# Binder side chains against an Azospirillum HNH nuclease domain-containing protein

Target, an HNH nuclease domain-containing protein from Azospirillum (possibly one domain of it): MSRSKLARRRQRLAKFQDDCCFLCGKPLGIEDGGADAPSTHHFIPLSKGGPCNALTNQVVAHRHCNQMIGDRMPTRKEWRRYLKIMWARGFVDTESDAV

Starting design, an 81-residue minibinder: MTKLEQLKALIEELSKIVNGKEPITDDDIMLIIAIGVVFLGIQPKANPAEYSREELKEIVSNLKEKVKTMTDEEVEEKLKD

A model of the two together, with the target as the first chain:
Amino acid sequence: MSRSKLARRRQRLAKFQDDCCFLCGKPLGIEDGGADAPSTHHFIPLSKGGPCNALTNQVVAHRHCNQMIGDRMPTRKEWRRYLKIMWARGFVDTESDAV
Amino acid sequence: MTKLEQLKALIEELSKIVNGKEPITDDDIMLIIAIGVVFLGIQPKANPAEYSREELKEIVSNLKEKVKTMTDEEVEEKLKD
């Protein structure tokens, strides 16, 4: 997948998180570089068998938060946050929103 | 649609998938595990690839029973961050 295609996907996913980091909850940086830059975080770490290509295993976090967390398995609070995000992405989509 | 109605619809869709003939996608496996963790309190395996089809069927079956007695307020509470 090209760099620009990956960046666009990350941007779309971040919208379902109110442009906030999944791990710390604070706003994501605008630019692709630096510690605050949006980065793909694998919800179930790849080292723990998380599927690398499944969109449901991909959330957005600060680059530095993603680096610091290592391969820690998600907490129960993080599973709730994760499900809320997946719900917003429309895996339970029934019809278009009313305004 | 209430959150409860949306959850019931998702569980029915997942039920068709686990009881069907097609391979279960990694996306669907992740969803089944997530709903099971949040609404059933299951402890997820360290490796989601270790779930057998039979185990996934059991989780979905238990979810179908659980939602019969839930209220929309309970669903909202479980989704609270």

The site centres on a helical stretch of the target bearing Trp79, Arg80, Tyr82, Leu83 and Trp87, with Ile44, Pro51, Thr56 and Phe91 in nearby loops. The binder lays its second helix across this surface, while its first and fourth helices meet target Trp87. Nothing here is measured in a lab: structures and outcomes alike are computed.

Each variant is compared with the running best, initially the starting design. Swaps are always in the binder, and they carry forward only when the variant becomes the running best.

## The binder's second helix

How does the design fare with isoleucine in place of Met30 and glutamate in place of Leu31?

Result: Predicted binding is far weaker. Met30 touches target Ile44 and Pro51, whereas isoleucine keeps Pro51 but trades Ile44 for Asn57 and Tyr82. Glu31 still meets target Phe91, but brings a charge to an aromatic surface, probably a poor match. Binder Asp27 also loses its hydrogen bond to the backbone of target Thr56.

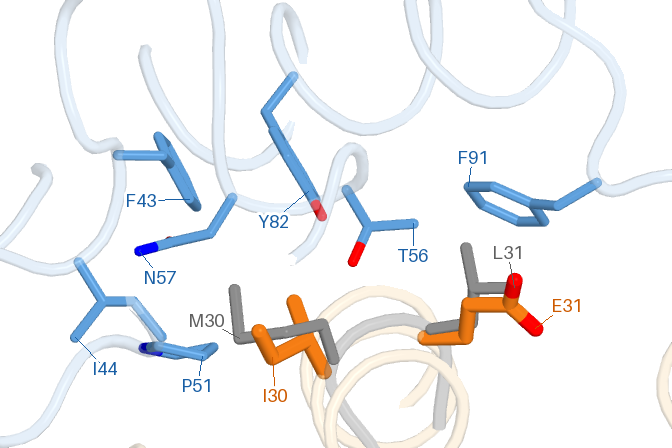
Isoleucine in place of Met30 and glutamate in place of Leu31, with old side chains gray, new ones orange, and target residues, including Ile44, Pro51 and Phe91, blue. These views use one predicted model apiece and draw its polar contacts as dashes; the discussion ignores those that don't recur across predictions.

What follows from threonine in place of Val37 and alanine in place of Val38?

Result: The pair makes predicted binding much weaker. Threonine keeps valine's contact with target Trp79 and adds Arg76, but alanine hardly reaches target Arg80 and Leu83, where Val38 rests. Loss of nonpolar bulk at the centre of the interface is a plausible cause.

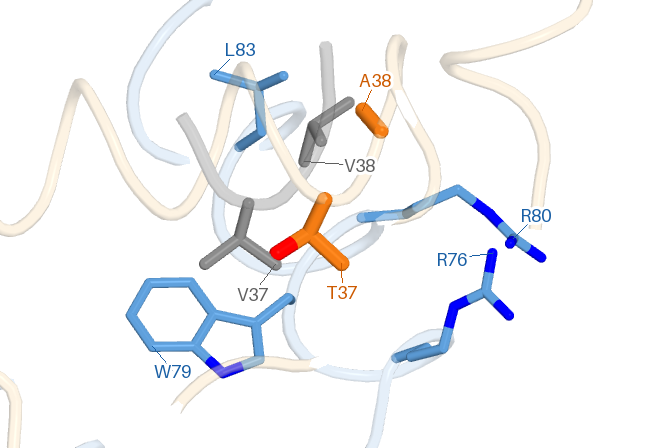
Threonine in place of Val37 and alanine in place of Val38, with target Arg76, Trp79, Arg80 and Leu83.

What about aspartate in place of Val38, with glycine in place of Asp81?

Result: Predicted binding is far weaker, and the binder cannot be placed reliably. Asp81 only grazes target Lys77 and Arg81, while Val38 lies against target Arg80 and Leu83. Burying a carboxylate there may cost more than the nearby arginine can repay.

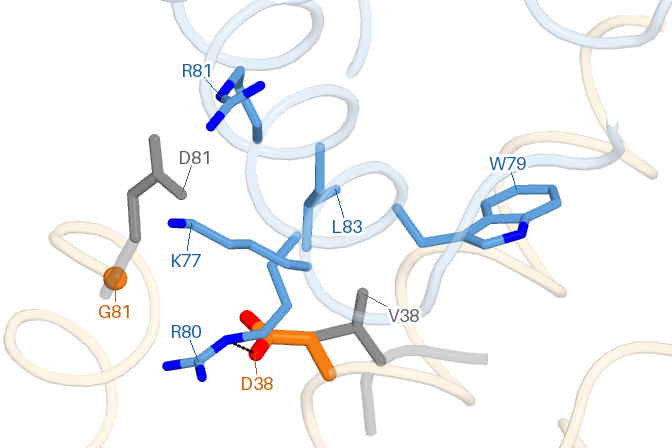
Aspartate in place of Val38 and glycine in place of Asp81, with target Lys77, Arg80, Arg81 and Leu83.

## The chain ends and the loop beside target Arg76

What is the effect of valine in place of Ile42 and asparagine in place of Asp81?

Result: This variant has weaker predicted binding. Position 42 stays at the fringe of target Arg76, and position 81 shifts its faint contact from target Lys77 and Arg81 to Arg80. Binder Pro48 leaves target Gly49. Removing a negative charge near basic residues may contribute.

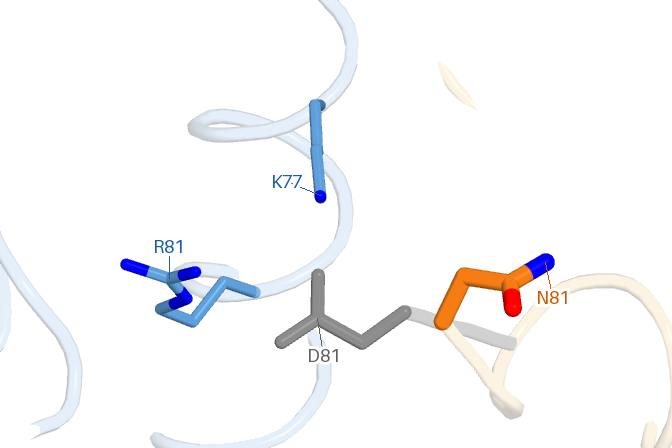
Asparagine in place of Asp81, with target Lys77 and Arg81.

How does a variant fare with glycine in place of Lys3 and tyrosine in place of both Leu79 and Lys80?

Result: Predicted binding is much weaker, with no trustworthy arrangement of the complex. In the running best, Lys3 and Leu79 both touch target Trp87, and Lys80 makes a backbone hydrogen bond with target Arg80. Glycine removes a side chain and tyrosine may crowd the patch, but their effects cannot be separated.

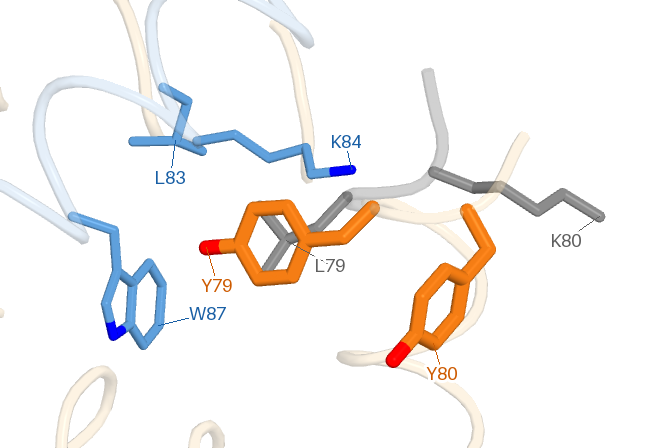
Tyrosine in place of both Leu79 and Lys80, with target Leu83, Lys84 and Trp87.

What happens with tryptophan in place of both Lys3 and Pro44, and tyrosine in place of Gly41?

Result: Far weaker predicted binding follows, and the binder's placement is uncertain. Originally Lys3 meets target Trp87, Pro44 meets target Trp79, and Gly41 skirts target Arg76. Glycine and proline have unusual backbone preferences, so replacing both with large rings may distort the loop.

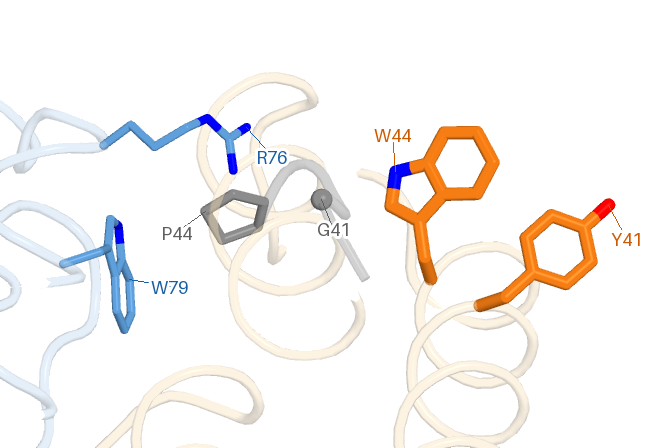
Tyrosine in place of Gly41 and tryptophan in place of Pro44, laid onto the earlier design's pose beside target Arg76 and Trp79.

What comes of methionine in place of Ile33 and glutamate in place of Gln43?

Result: Predicted binding is stronger, and this variant becomes the running best. Methionine keeps the contact with target Trp79 and also reaches Ile44. Where glutamine has no consistent partner, Glu43 forms a salt bridge with target Arg76. Either the altered packing or the complementary charge could help.

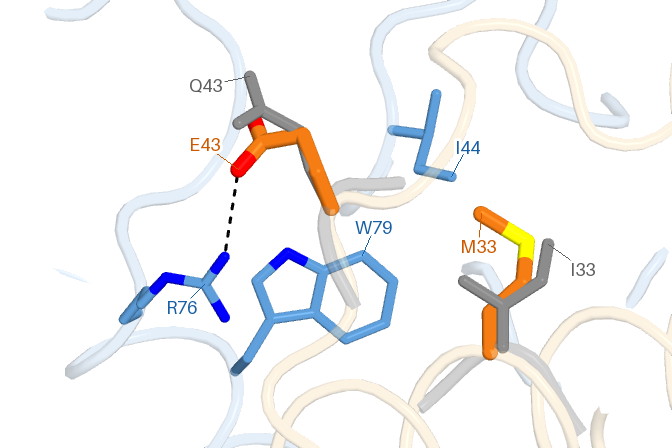
Methionine in place of Ile33 and glutamate in place of Gln43, with target Ile44, Arg76 and Trp79.

## The target's aromatic patches

How does the design respond to tyrosine in place of Gln6 and arginine in place of Gly41?

Result: Its predicted binding is weaker. Tyrosine still leans on target Trp87 but lacks glutamine's hydrogen bond to it, and Arg41 puts a positive charge close to target Arg76. Both are plausible costs, as is the lost contact between binder Phe39 and target Trp87.

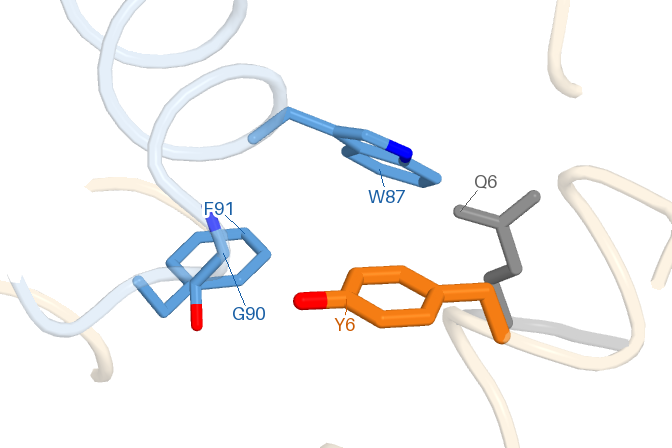
Tyrosine in place of Gln6, with target Trp87, Gly90 and Phe91.

What about glutamate in place of Gln6 and lysine in place of Leu10?

Result: Stronger predicted binding makes this the running best. Glu6 preserves the hydrogen bond and packing with target Trp87, and Lys10 meets target Phe91 as leucine does. Binder Met30 gains target Tyr82, while binder Met33 loses target Ile44. The contacts explain little, though opposite charges one turn apart may steady the first helix.

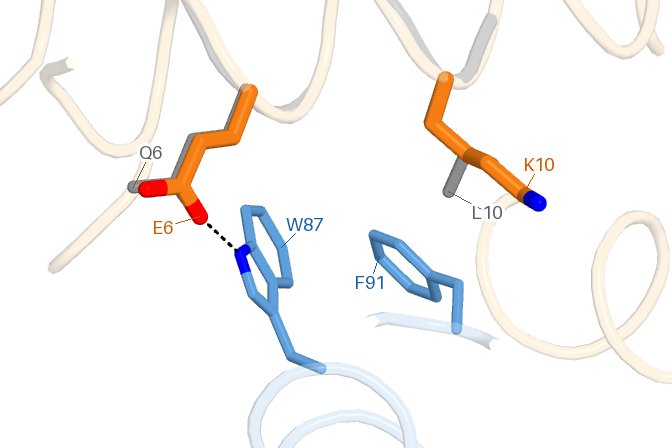
Glutamate in place of Gln6 and lysine in place of Leu10, with target Trp87 and Phe91.

What follows from tyrosine in place of Ala34 and methionine in place of Val37?

Result: Predicted binding becomes far weaker. Ala34 nestles among target Trp79, Tyr82 and Leu83, whereas tyrosine reaches Phe43 and gives up Leu83. Position 37 stays on target Trp79, but binder Met30, Met33 and Ile35 all lose contacts, suggesting that the extra bulk displaces the helix.

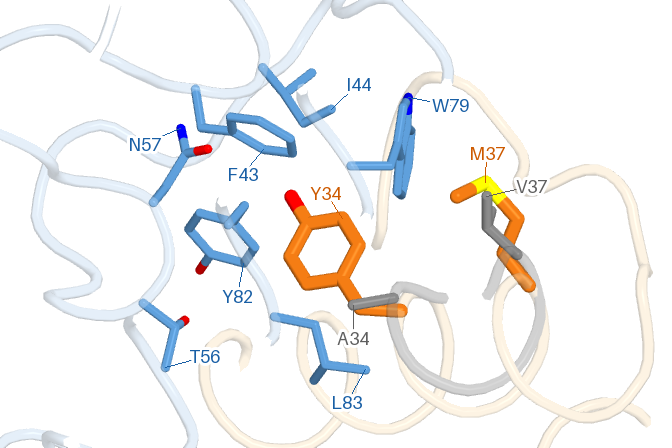
Tyrosine in place of Ala34 and methionine in place of Val37, with target Phe43, Trp79, Tyr82 and Leu83.

What is the effect of threonine in place of Met33 and aspartate in place of Asn62?

Result: Predicted binding is about the same, so the running best stands. Threonine touches target Trp79 as methionine does, and position 62 has no lasting target contact in either form. A long side chain seems unnecessary at position 33.

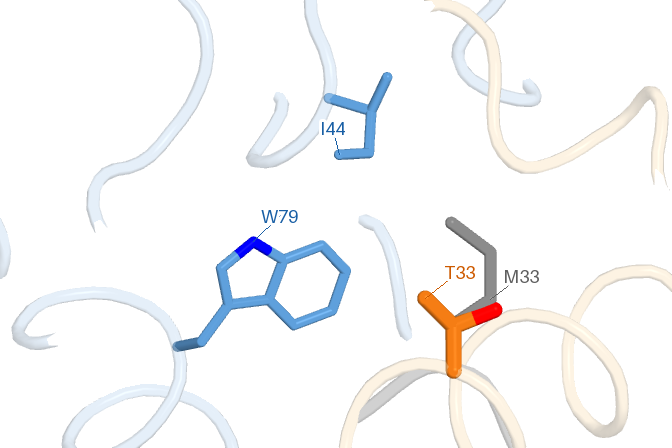
Threonine in place of Met33, with target Ile44 and Trp79.

What happens with leucine in place of Lys10, phenylalanine in place of Pro44 and arginine in place of Lys80?

Result: Together they give weaker predicted binding. Positions 10 and 44 still meet target Phe91 and Trp79, respectively, but binder position 80 loses its backbone hydrogen bond with target Arg80. Binder Met30 and Ile35 also part from target Tyr82 and Leu83. Nonpolar side chains facing the aromatic rings are apparently not enough.

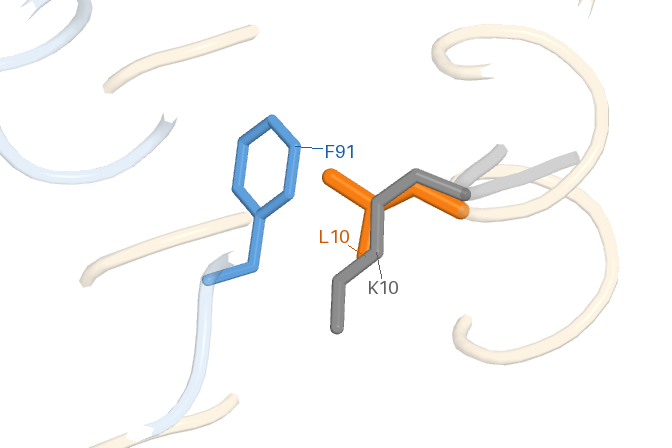
Leucine in place of Lys10, with target Phe91.

## Along the target helix from Arg76

How does the design fare with asparagine in place of Glu43 and glutamine in place of Lys78?

Result: There is little change in predicted binding, and neither swap is kept. The salt bridge to target Arg76 gives way to a glancing contact, while position 78 stays at the edge of target Arg80. Binder Lys80 also loses its backbone hydrogen bond, so neither that bond nor the bridge appears essential.

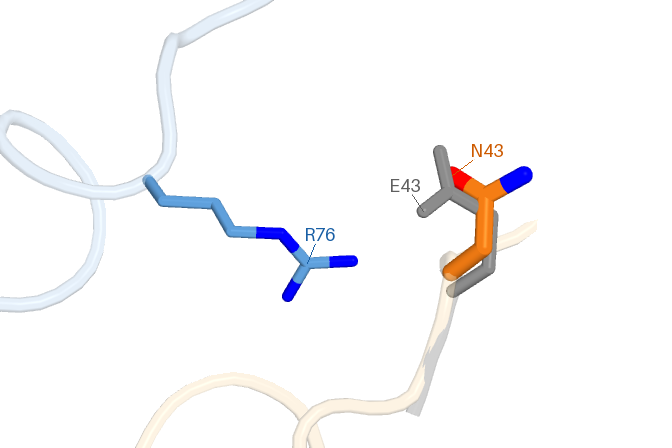
Asparagine in place of Glu43, with target Arg76.

What comes of arginine in place of Glu43 and tryptophan in place of Leu79?

Result: Predicted binding is much weaker. Arg43 loses the salt bridge and may be repelled by target Arg76. The new tryptophan keeps leucine's contacts with target Leu83, Lys84 and Trp87, even adding a backbone hydrogen bond with Lys84. However, binder Met30 and Leu31 lose contacts, perhaps because the ring shifts the binder.

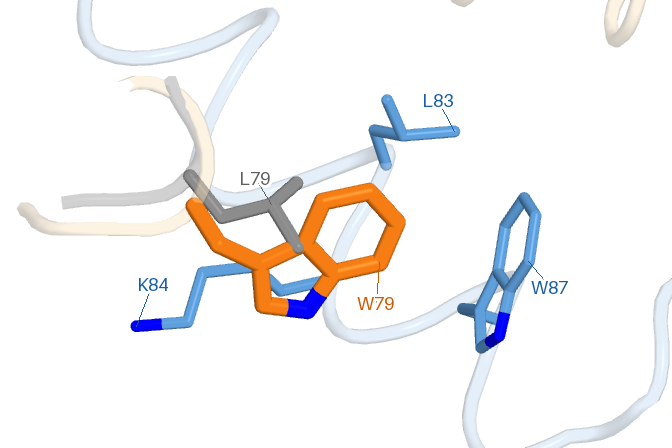
Tryptophan in place of Leu79, with target Leu83, Lys84 and Trp87.

What about threonine in place of Met33, aspartate in place of Glu43 and leucine in place of Glu50?

Result: Predicted binding is stronger, and all three swaps enter the running best. Thr33 stays on target Trp79, Asp43 only brushes target Arg76 without the salt bridge, and position 50 still has no steady partner. These contacts do not explain the gain. The loop may settle differently, since binder Pro44 moves its packing from target Trp79 to Thr75 and Arg76, and binder Val37 gains a backbone hydrogen bond with target Arg76.

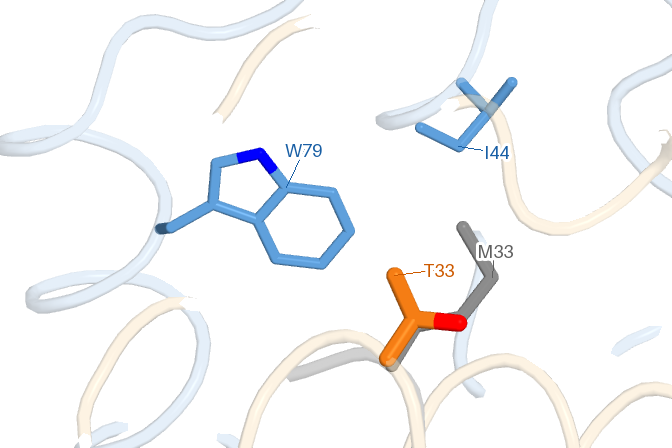
Threonine in place of Met33, with target Ile44 and Trp79.

What follows from glutamate in place of Ala34, serine in place of Pro44 and isoleucine in place of Leu79?

Result: This variant shows far weaker predicted binding and no dependable placement. Glutamate would bring bulk and charge to where Ala34 meets target Trp79 and Tyr82. Serine may loosen the loop beside target Thr75 and Arg76, and isoleucine may fit less well against target Leu83 and Trp87.

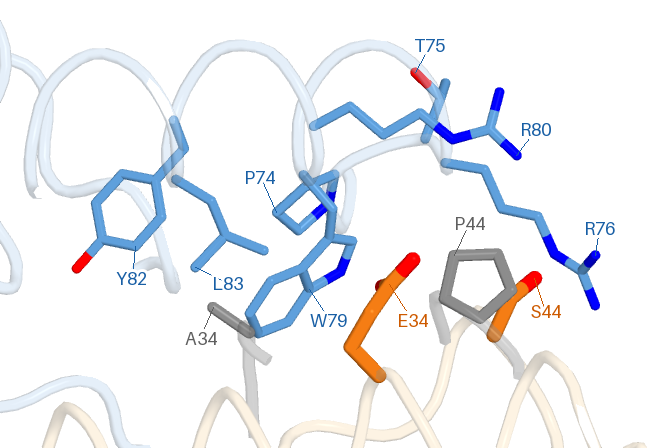
Serine in place of Pro44 and glutamate in place of Ala34, with target Thr75, Arg76, Trp79 and Tyr82.

What is the effect of leucine in place of Val37 and arginine in place of Lys45?

Result: Predicted binding holds roughly level, and the running best stays. Leucine retains valine's contact with target Trp79 and backbone hydrogen bond with Arg76, and adds packing against that arginine. Position 45 still only skims target Met73. Contacts lost by binder Phe39, Pro44 and Asp81 may offset any gain.

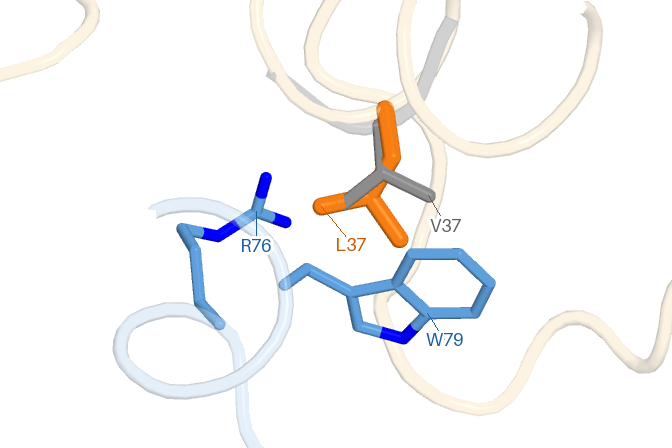
Leucine in place of Val37, with target Arg76 and Trp79.

## The binder's first helix

What happens with tyrosine in place of Lys3 and glutamine in place of Lys80?

Result: Predicted binding is essentially unchanged, and the swaps are not carried forward. Tyrosine lies against target Trp87 as lysine does, while Gln80 gives up the backbone hydrogen bond with target Arg80. Both positions seem to allow some variation.

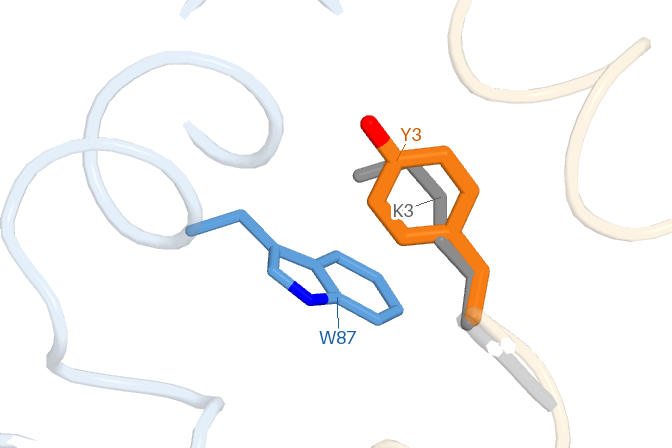
Tyrosine in place of Lys3, with target Trp87.

How does the design respond to phenylalanine in place of Leu7 and arginine in place of Lys10?

Result: Predicted binding is weaker. Position 7 keeps its contact with target Trp87, but binder Lys3 loses its own. Lys10 hydrogen-bonds to the backbone of target Phe91 and touches Val92 and Thr94, whereas arginine only rests against Phe91. Keeping the charge evidently does not keep the contacts here, though the larger ring at position 7 may share responsibility.

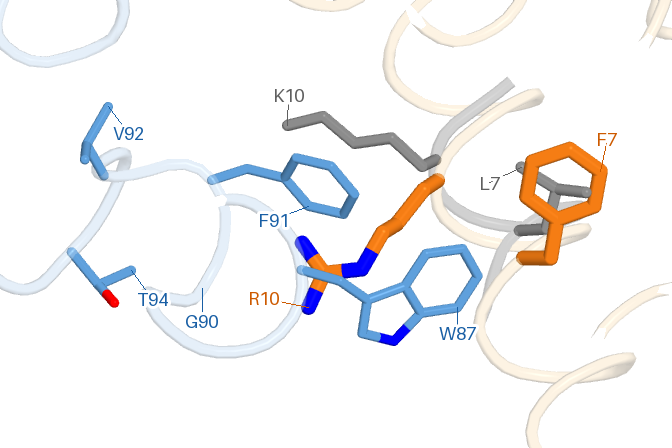
Arginine in place of Lys10 and phenylalanine in place of Leu7, with target Trp87, Phe91, Val92 and Thr94.

## The whole interface

The overall best design: MTKLEELKAKIEELSKIVNGKEPITDDDIMLITAIGVVFLGIDPKANPALYSREELKEIVSNLKEKVKTMTDEEVEEKLKD

It differs from the start by carrying Glu6, Lys10, Thr33, Asp43 and Leu50. Its predicted binding is far stronger, and its interface is modelled with confidence.

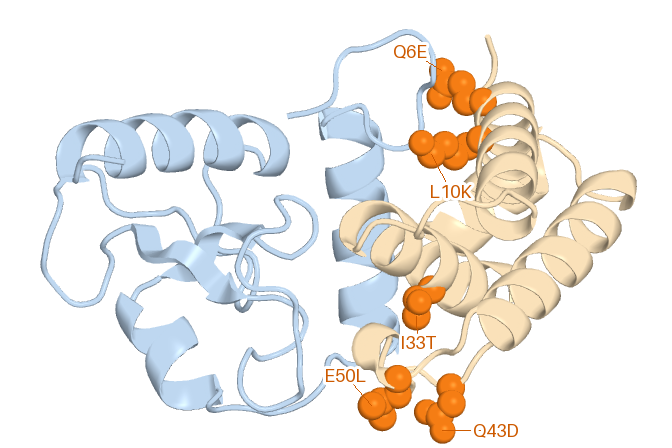
The final complex, with the target pale blue, the binder pale orange and side chains that differ from the start as orange spheres.

The predictions favor a closely fitted, mostly nonpolar second helix. Binder Met30 spans target Ile44, Pro51 and Tyr82, and binder Leu31 covers target Phe91. Small Ala34 and medium-sized Val37 and Val38 suit the surface around target Trp79 and Leu83, with leucine apparently tolerated at position 37 and either methionine or threonine at 33.

Around that core, they favor leucines at binder positions 7 and 79 against target Trp87, a hydrogen-bond acceptor at 6, and lysine at 10 beside target Phe91. The binder loop does best with Gly41 and Pro44 intact and an acidic or neutral polar residue at 43.

The predictions disfavor charges at binder positions 31, 34 and 38, shrinking Val38, large rings at 34, 44 and 79, and arginine at 41 or 43 near target Arg76. Because every variant combines swaps, each of these preferences remains an inference.